Biochemist: The target is a YD repeat-containing protein from Williamwhitmania taraxaci.

Its sequence is: MFLKIRTMRFYYIIAVLLLTALSLSGQSKKKIRAAEIQVKITWKIDYVGGQEVKRKEKEETFTTSGEIAEYIEYENDGSTKSHIKYTYSAEDNLLKEVTLDKNGSVEQTIEYTYKGKLKTEKRTLNPKGIPISKKLYEYKFFK

The starting minibinder is: GLSPEEEREREDREMAREAFEFFAENMPEIGRFFKMNGITEEDLFQALLKPPDEAEEFLRRIAQ

Predicted structure:
């Protein structure tokens, strides 16, 4: 297999973007933690016929460590577009991600298992809580 | 068929899509960051067309 120079450039820029996103994510969490923000509400204001129409666009709830605990995004008509709940260990490892439908019912659950800081399992559950797929992460170490 | 330029754009868009899917599947903390900041697959594609320093600054501006 031959790797094109353009393909290598893309992987390099992908790595740069990854590192940038990690840095910005860390800065955002630090800022949220330091300001003791529990809930951030994003309002959108549209001007319709010269009148302000204010609606909630997003609502984000955070843990005391600054991690996102609940994410809700709304359609223009006020119905839920996206709704996700996150649960963390005391060490801030993501343990569970629950996606909810427009009625607030569970659509999907993702569960993670760790050995120390290393993820060892990712399990996807259907709305009834039945596992439908699983990934296992096996690590081999130099020592 | 497609011109060389159109074939290149198709390849670049596929790589951007694959990177986006990789982050969503394997790096959920990055996926959450992208979602919280409204960073889309198209934004990632546009960033991939830039020099590294410009790509970094582009992402920083979106995330503000």
């Amino acid at each position: 297999m031959f790797l094109k120079i353009r393909t290598m450039r893309f992987y390099y820029i992908i790595a740069v973007l990854l590192l940038t996103a990690l840095s910005l994510s860390g800065q955002s969490k630090k800022k949220i933690r330091a300001a003791e923000i529990q809930v951030k509400i994003t309002w959108k204001i549209d001007y319709v016929g010269g009148q302000e129409v204010k609606r909630k666009e997003k609502e984000e709830t955070f843990t005391t460590s600054g991690e996102i605990a609940e994410y809700i995004e709304y359609e223009n008509d006020g119905s839920t577009k996206s709704h996700i709940k996150y649960t963390y260990s005391a060490e801030d490892n993501l343990l569970k991600e629950v996606t909810l439908d427009k009625n607030g019912s569970v659509e999907q659950t993702i569960e993670y298992t760790y050995k120390g800081k290393l993820k060892t399992e990712k399990r996807t559950l259907n709305p009834k809580g039945i596992p439908i797929s699983k990934k296992l992460y096996e690590y081999k170490f130099f020592k | 068929g497609l011109s060389p330029e159109e074939e290149r754009e198709r390849e670049d868009r596929e790589m951007a899509r694959e990177a986006f899917e990789f982050f969503a599947e394997n790096m959920p903390e990055i996926g959450r960051f992208f979602k919280m900041n409204g960073i889309t697959e198209e934004d990632l594609f546009q960033a991939l067309l830039k020099p590294p320093d410009e790509a970094e600054e582009f992402l920083r501006r979106i995330a503000q």

Structural biologist: All the structures and binding outcomes we discuss are computed predictions, not measurements.

Biochemist: With the starting binder as our reference, what does changing its methionine 15 to glutamate do?

Structural biologist: Met15, in helix 1, rests against the target's Thr7 and Phe10. Predicted affinity is far lower for the mutant, which has no reliable bound arrangement. A charge is probably poorly tolerated against this largely nonpolar patch.

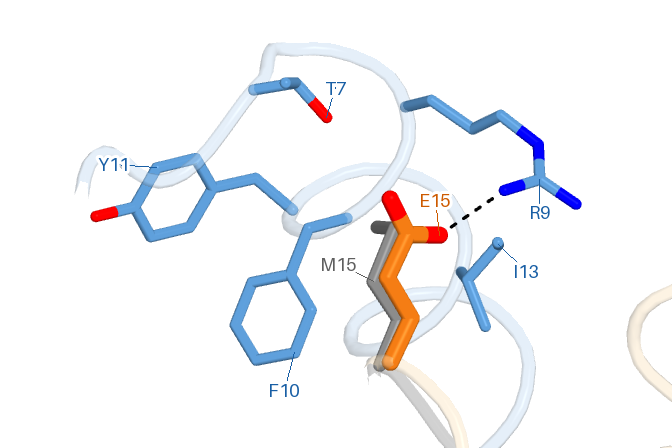
Methionine 15 to glutamate near target Thr7 and Phe10, with the old side chain gray, the new one orange and target residues blue. Throughout, dashed lines are the polar contacts of just the one model drawn; the text goes by what most predictions agree on, which may be fewer bonds.

Biochemist: What about lysine 50 to valine with alanine 63 to glycine?

Structural biologist: Lys50, in a loop, makes a backbone hydrogen bond with target Arg9, and Ala63 in helix 4 grazes target Leu24. The pair is predicted to be strongly deleterious, leaving the binder's placement uncertain. Valine might strain the loop, or glycine might loosen the helix.

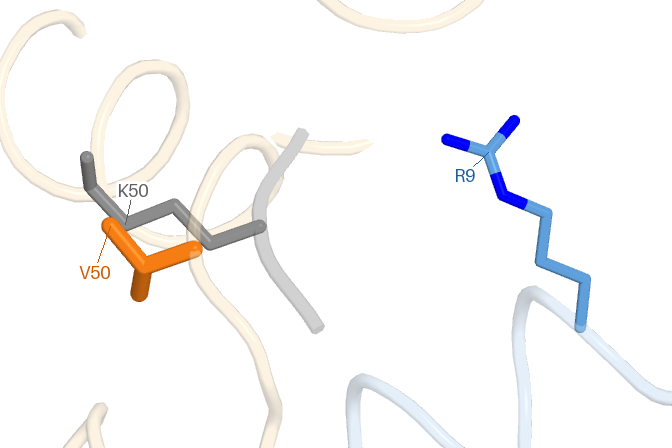
Lysine 50 to valine, beside target Arg9.

Biochemist: And leucine 48 to methionine with leucine 59 to phenylalanine?

Structural biologist: Leu48 in helix 3 contacts target Phe10, Ile13, Ile14 and Leu17, with a backbone hydrogen bond to Arg9. Leu59 in helix 4 meets target Leu17, Thr20 and Ala21. The modelled interaction gets weaker. Met48 keeps only Phe10 and Ile14, Phe59 loses Ala21, and binder Lys50 also loses its bond to Arg9. The new shapes may fit the target helix less closely.

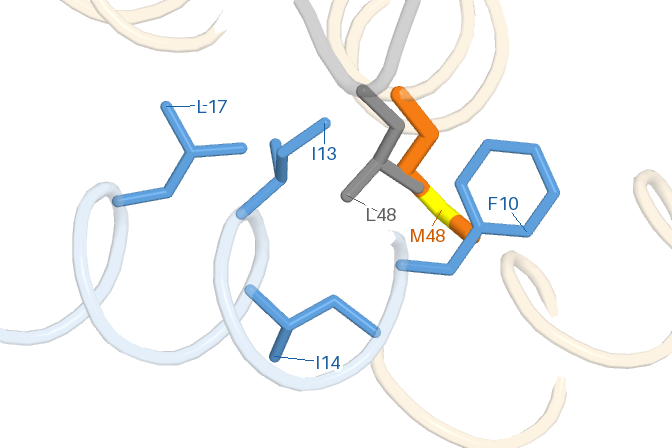
Leucine 48 to methionine, with target Phe10, Ile13, Ile14 and Leu17.

Biochemist: How does isoleucine 30 to valine fare alongside leucine 48 to alanine?

Structural biologist: Ile30 in helix 2 touches target Leu18, Ala21 and Leu22, and Leu48 has the contacts just described. Predicted affinity is higher, so this mutant becomes the reference. Val30 retains Leu18 and Leu22, Ala48 retains Phe10 and Ile14, and binder Ala55 now reaches target Leu17. Smaller side chains may let the helices settle together, though neither edit can be credited alone.

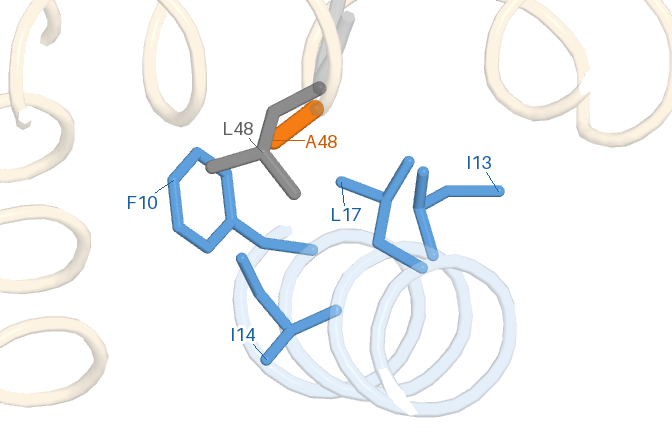
Leucine 48 to alanine, with target Phe10, Ile13, Ile14 and Leu17.

Biochemist: What follows from glutamate 18 to arginine plus arginine 32 to serine?

Structural biologist: Glu18 in helix 1 only brushes target Tyr11, while Arg32 in helix 2 lies against target Tyr86. This mutant scores far below the reference and cannot be placed with confidence. Losing arginine's long reach to the aromatic ring could matter, as could the charge reversal at 18.

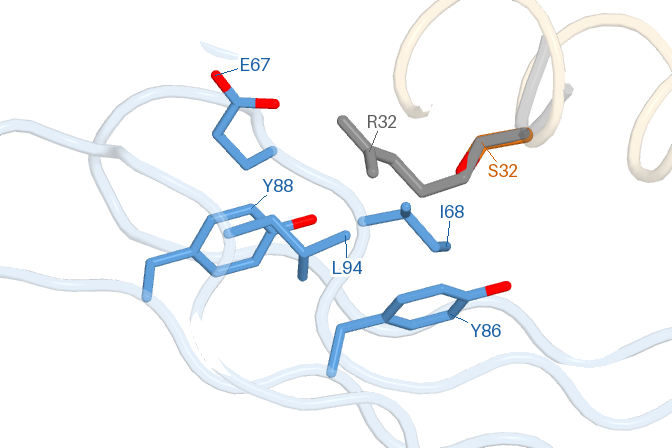
Arginine 32 to serine, near target Glu67, Ile68 and Tyr86.

Biochemist: What does phenylalanine 23 to leucine do?

Structural biologist: Phe23 in helix 1 spans target Ile14 and Leu18. The predicted effect is strongly negative. Leu23 touches only Leu18, and although binder Val30 gains target Ala21, binder Met15 loses target Thr7 and Tyr11, and binder Pro28 loses target Tyr112. That suggests a shift extending well beyond the edited site.

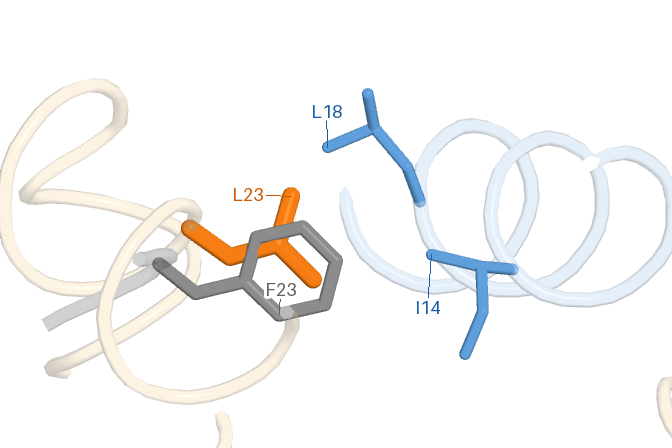
Phenylalanine 23 to leucine, beside target Ile14 and Leu18.

Biochemist: And glutamate 25 to glutamine together with arginine 60 to tyrosine?

Structural biologist: Glu25 in helix 1 forms salt bridges with target Lys122 and Lys135, and Arg60 in helix 4 leans on target Leu24. Predicted affinity is much lower, and no dependable complex emerges. Neutral glutamine cannot form salt bridges, a plausible cause, but the tyrosine may contribute too.

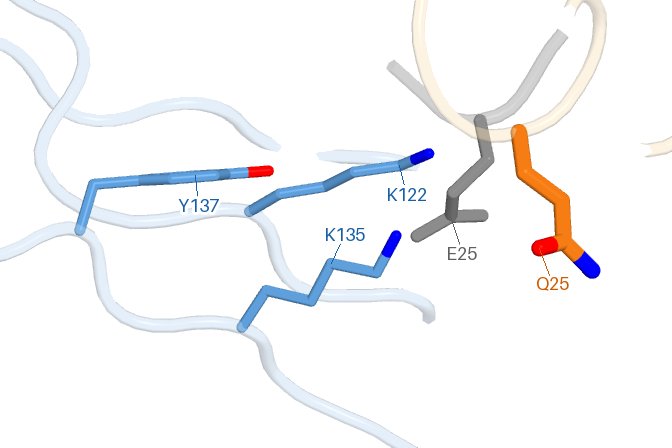
Glutamate 25 to glutamine, near target Lys122, Lys135 and Tyr137.

Biochemist: What about arginine 32 to tyrosine?

Structural biologist: Arg32 sits against target Tyr86. This single edit is predicted to be highly deleterious, with no trustworthy docking. Perhaps the site needs a flexible, positively charged side chain, which neither tyrosine nor serine supplies.

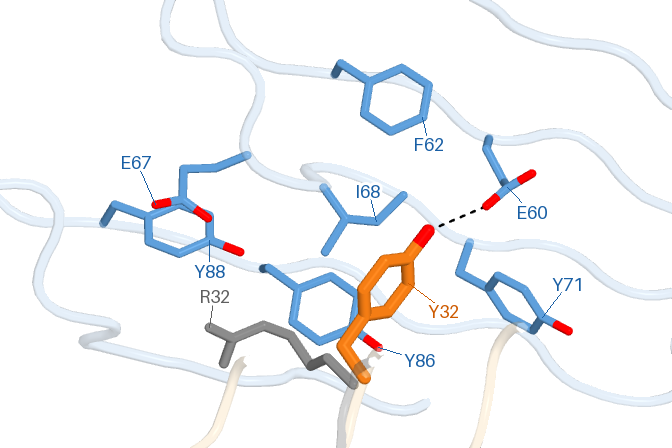
Arginine 32 to tyrosine, near target Glu67, Ile68, Tyr86 and Tyr88.

Biochemist: How about lysine 35 to arginine?

Structural biologist: Lys35 in helix 2 lies along target Tyr71 and hydrogen bonds to Ser82. The mutant scores below the reference. Arg35 gives up both contacts and touches target Ile84 instead. The charge is unchanged, so the shape of arginine's broad tip is the likelier problem.

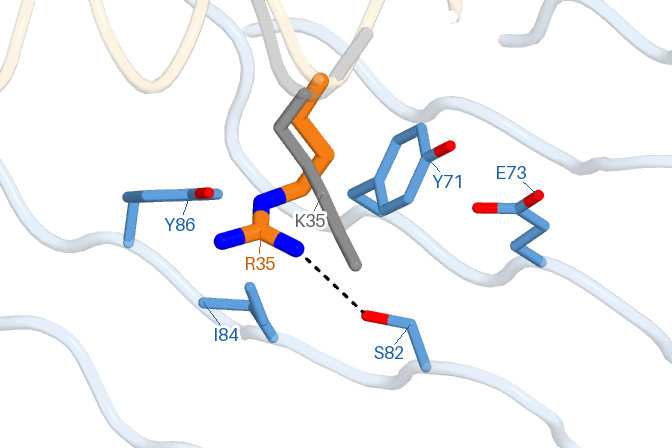
Lysine 35 to arginine, with target Tyr71, Ser82 and Ile84.

Biochemist: What happens with phenylalanine 23 to tryptophan?

Structural biologist: Phe23 contacts target Ile14 and Leu18. The edit is predicted to be neutral, so the reference stays. Trp23 keeps both and adds target Leu17, while binder Lys50 loses its backbone bond to target Arg9. The gain and loss may cancel.

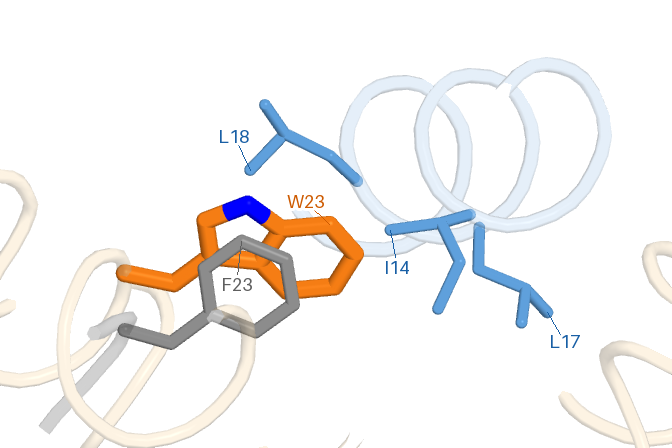
Phenylalanine 23 to tryptophan, beside target Ile14, Leu17 and Leu18.

Biochemist: And phenylalanine 23 to glutamine?

Structural biologist: Again the ring being replaced touches target Ile14 and Leu18. The modelled interaction gets stronger, making this the reference. Gln23 keeps just Leu18. Elsewhere, binder Glu25 gains a hydrogen bond to target Tyr137, binder Glu29 gains a backbone bond to target Ser25, and some packing is lost or exchanged. Leucine also kept just Leu18, so the local contacts don't explain their opposite outcomes.

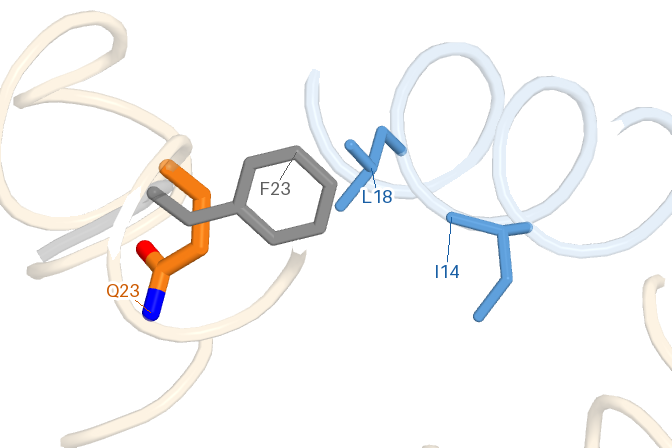
Phenylalanine 23 to glutamine, beside target Ile14 and Leu18.

Biochemist: What comes of aspartate 12 to tyrosine with phenylalanine 34 to methionine?

Structural biologist: Asp12 in helix 1 forms a salt bridge with target Arg6 and touches Phe10. Phe34 in helix 2 meets target Leu18 and Ala21. The predicted effect is positive, and both edits enter the reference. Tyr12 lies against Arg6 and Phe10, while Met34 has no consistent target partner. Binder Ala16 and Phe33 gain contacts, though the salt bridge from Glu25 to target Lys122 is among the losses. Tyrosine's broad ring may outweigh these, but its effect isn't isolated.

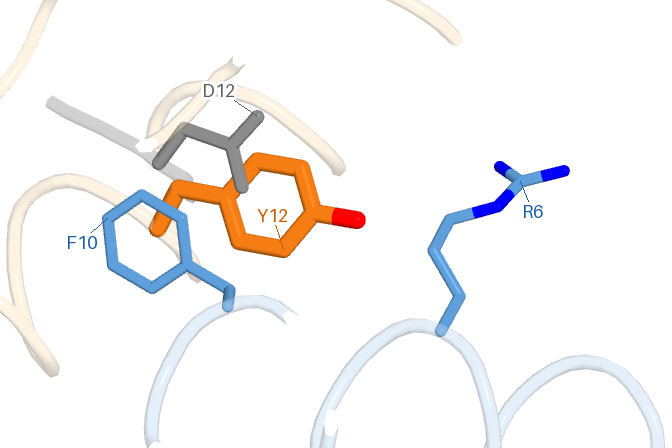
Aspartate 12 to tyrosine, with target Arg6 and Phe10.

Biochemist: What about leucine 44 to methionine plus leucine 59 to isoleucine?

Structural biologist: Leu44 in helix 3 skims target Ile14, Leu17 and Leu18, and Leu59 contacts target Leu17, Thr20 and Ala21. Predicted affinity is about the same, and neither edit is kept. Met44 settles against Leu17 and Leu18, whereas Ile59 holds only Leu17, so packing seems to be traded between sites.

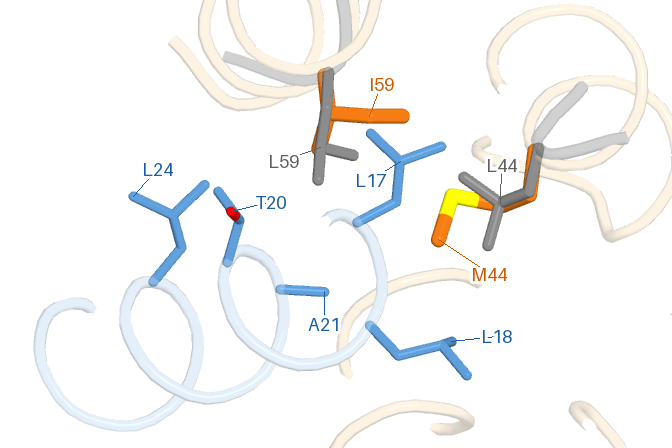
Leucine 44 to methionine and leucine 59 to isoleucine, near target Leu17, Leu18, Thr20 and Ala21.

Biochemist: How does alanine 48 to histidine fare?

Structural biologist: In this reference, Ala48 nestles among target Phe10, Ile13 and Ile14. The modelled interaction gets much weaker, with no convincing bound position. Histidine is probably too bulky and polar for this hydrophobic spot.

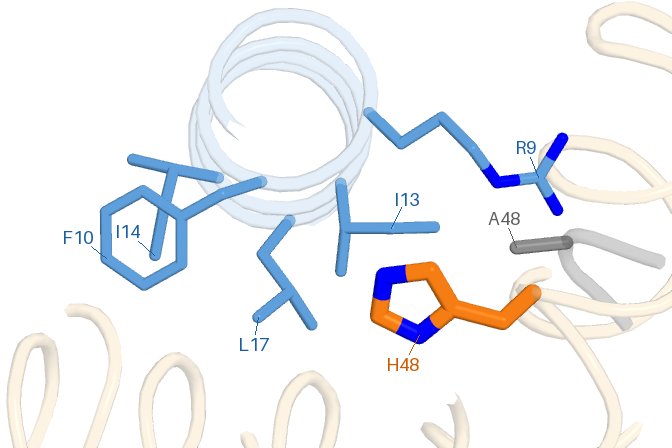
Alanine 48 to histidine, with target Phe10, Ile13 and Ile14.

Biochemist: And alanine 19 to phenylalanine with glutamate 29 to leucine?

Structural biologist: Ala19 in helix 1 lightly touches target Ile14 and Leu18, and Glu29 in helix 2 contacts target Leu22. The pair scores far below the reference, and its placement is unresolved. A large ring at 19 might crowd the target helix, although the edit at 29 could also be responsible.

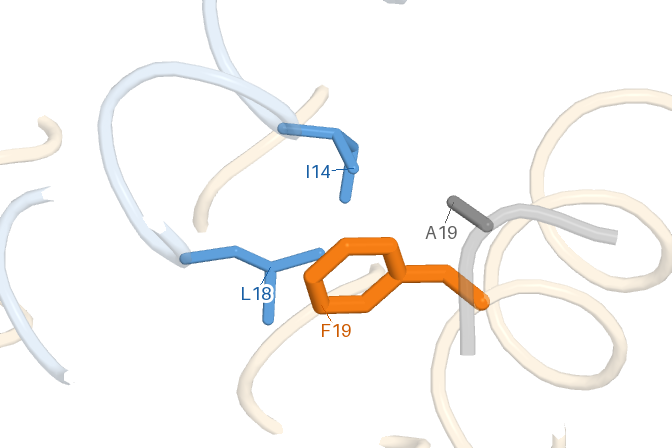
Alanine 19 to phenylalanine, overlaid on the reference's pose near target Ile14 and Leu18.

Biochemist: What do methionine 15 to tyrosine and phenylalanine 20 to isoleucine do together?

Structural biologist: Both are in helix 1, with Met15 against target Thr7, Phe10 and Tyr11, and Phe20 against target Leu18. The predicted effect is large and negative. Tyr15 exchanges Thr7 for target Ile14, Ile20 makes no lasting contact, and binder Met36 shifts from target Phe62 to Tyr71. Extra bulk at 15 or the missing ring at 20 may displace the binder.

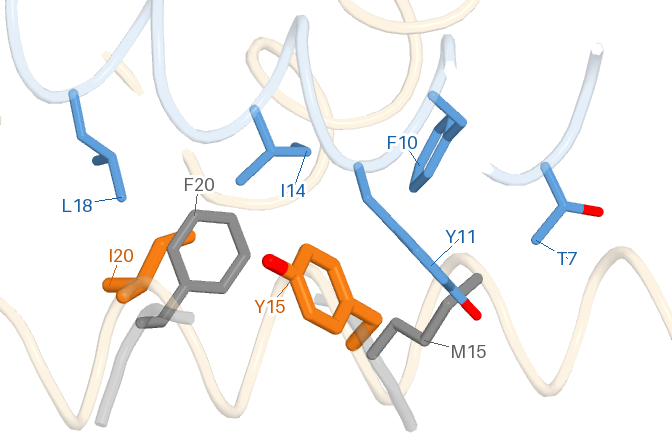
Methionine 15 to tyrosine and phenylalanine 20 to isoleucine, near target Thr7, Phe10, Tyr11, Ile14 and Leu18.

Biochemist: How about valine 30 to alanine with methionine 36 to arginine?

Structural biologist: Val30 touches target Ala21 and Leu22. Met36, also in helix 2, contacts target Phe62 and Ile68, with a backbone hydrogen bond to Lys58. The mutant scores about level with the reference and is not carried forward. Those contacts all persist, and Arg36 adds a salt bridge to target Glu60, a hydrogen bond to Ser28 and packing against Tyr71. The cost of stripping water from charged groups may offset these additions.

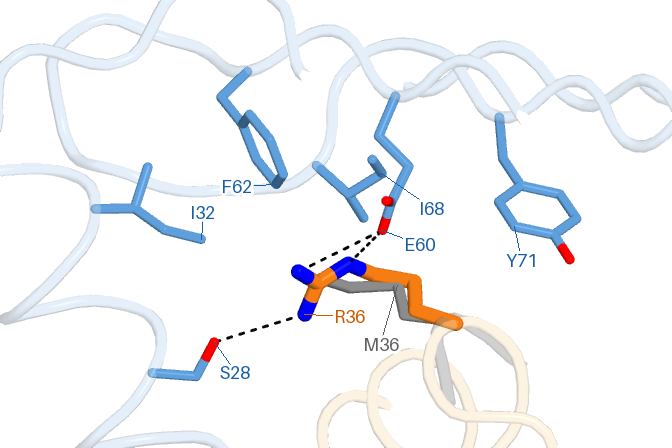
Methionine 36 to arginine, with target Ser28, Glu60, Phe62, Ile68 and Tyr71.

Biochemist: And methionine 15 to valine?

Structural biologist: Met15 rests on target Thr7, Phe10 and Tyr11. The edit is predicted to be beneficial and joins the reference. Val15 keeps the same partners, while binder Ala19 gains Tyr11 and binder Ala16 loses Phe10. A compact nonpolar side chain may cover this patch while giving up less flexibility than methionine does.

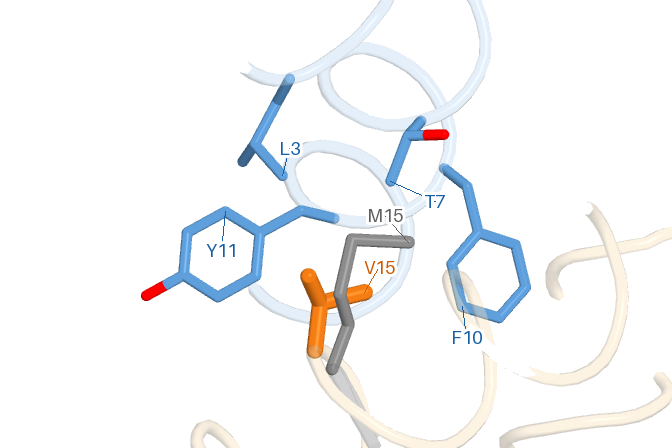
Methionine 15 to valine, with target Thr7, Phe10 and Tyr11.

Biochemist: Which design comes out best overall?

Structural biologist: That one, with predicted affinity far higher than at the start. It carries Tyr12, Val15, Gln23, Val30, Met34 and Ala48.

Its sequence is: GLSPEEEREREYREVAREAFEFQAENMPEVGRFMKMNGITEEDLFQAALKPPDEAEEFLRRIAQ

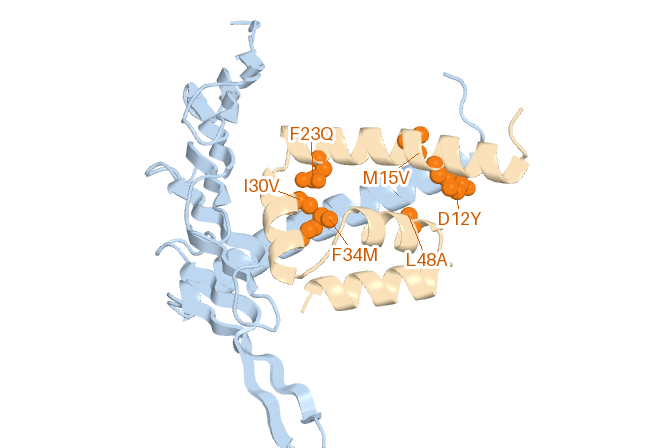
The whole final complex, with the target pale blue, the binder pale orange and side chains that differ from the start as orange spheres.

Biochemist: So what does this target want from a binder?

Structural biologist: The predictions favor close nonpolar packing along the target helix from Phe10 to Leu24. On the binder, that means compact side chains at 15, 19, 30 and 48, flanked by Tyr12, Phe20, Phe33 and Leu59, although the edits at 12, 30 and 48 are favored only as parts of pairs. At 23, glutamine does best despite its hydrophobic neighbors.

Toward the target's strands, the predictions favor keeping binder Glu25 by target Lys135 and Tyr137, Arg32 on target Tyr86, Lys35 by target Tyr71 and Ser82, and a long side chain at 36 over target Phe62 and Ile68.

They disfavor glutamate at binder position 15, leucine at 23, tyrosine at 32, arginine at 35 and histidine at 48. Large rings at 15 or 19 and loss of the charge at 25 also look risky, on the evidence of paired edits. Added contacts alone don't ensure higher predicted affinity, so each edit needs judging across the whole interface.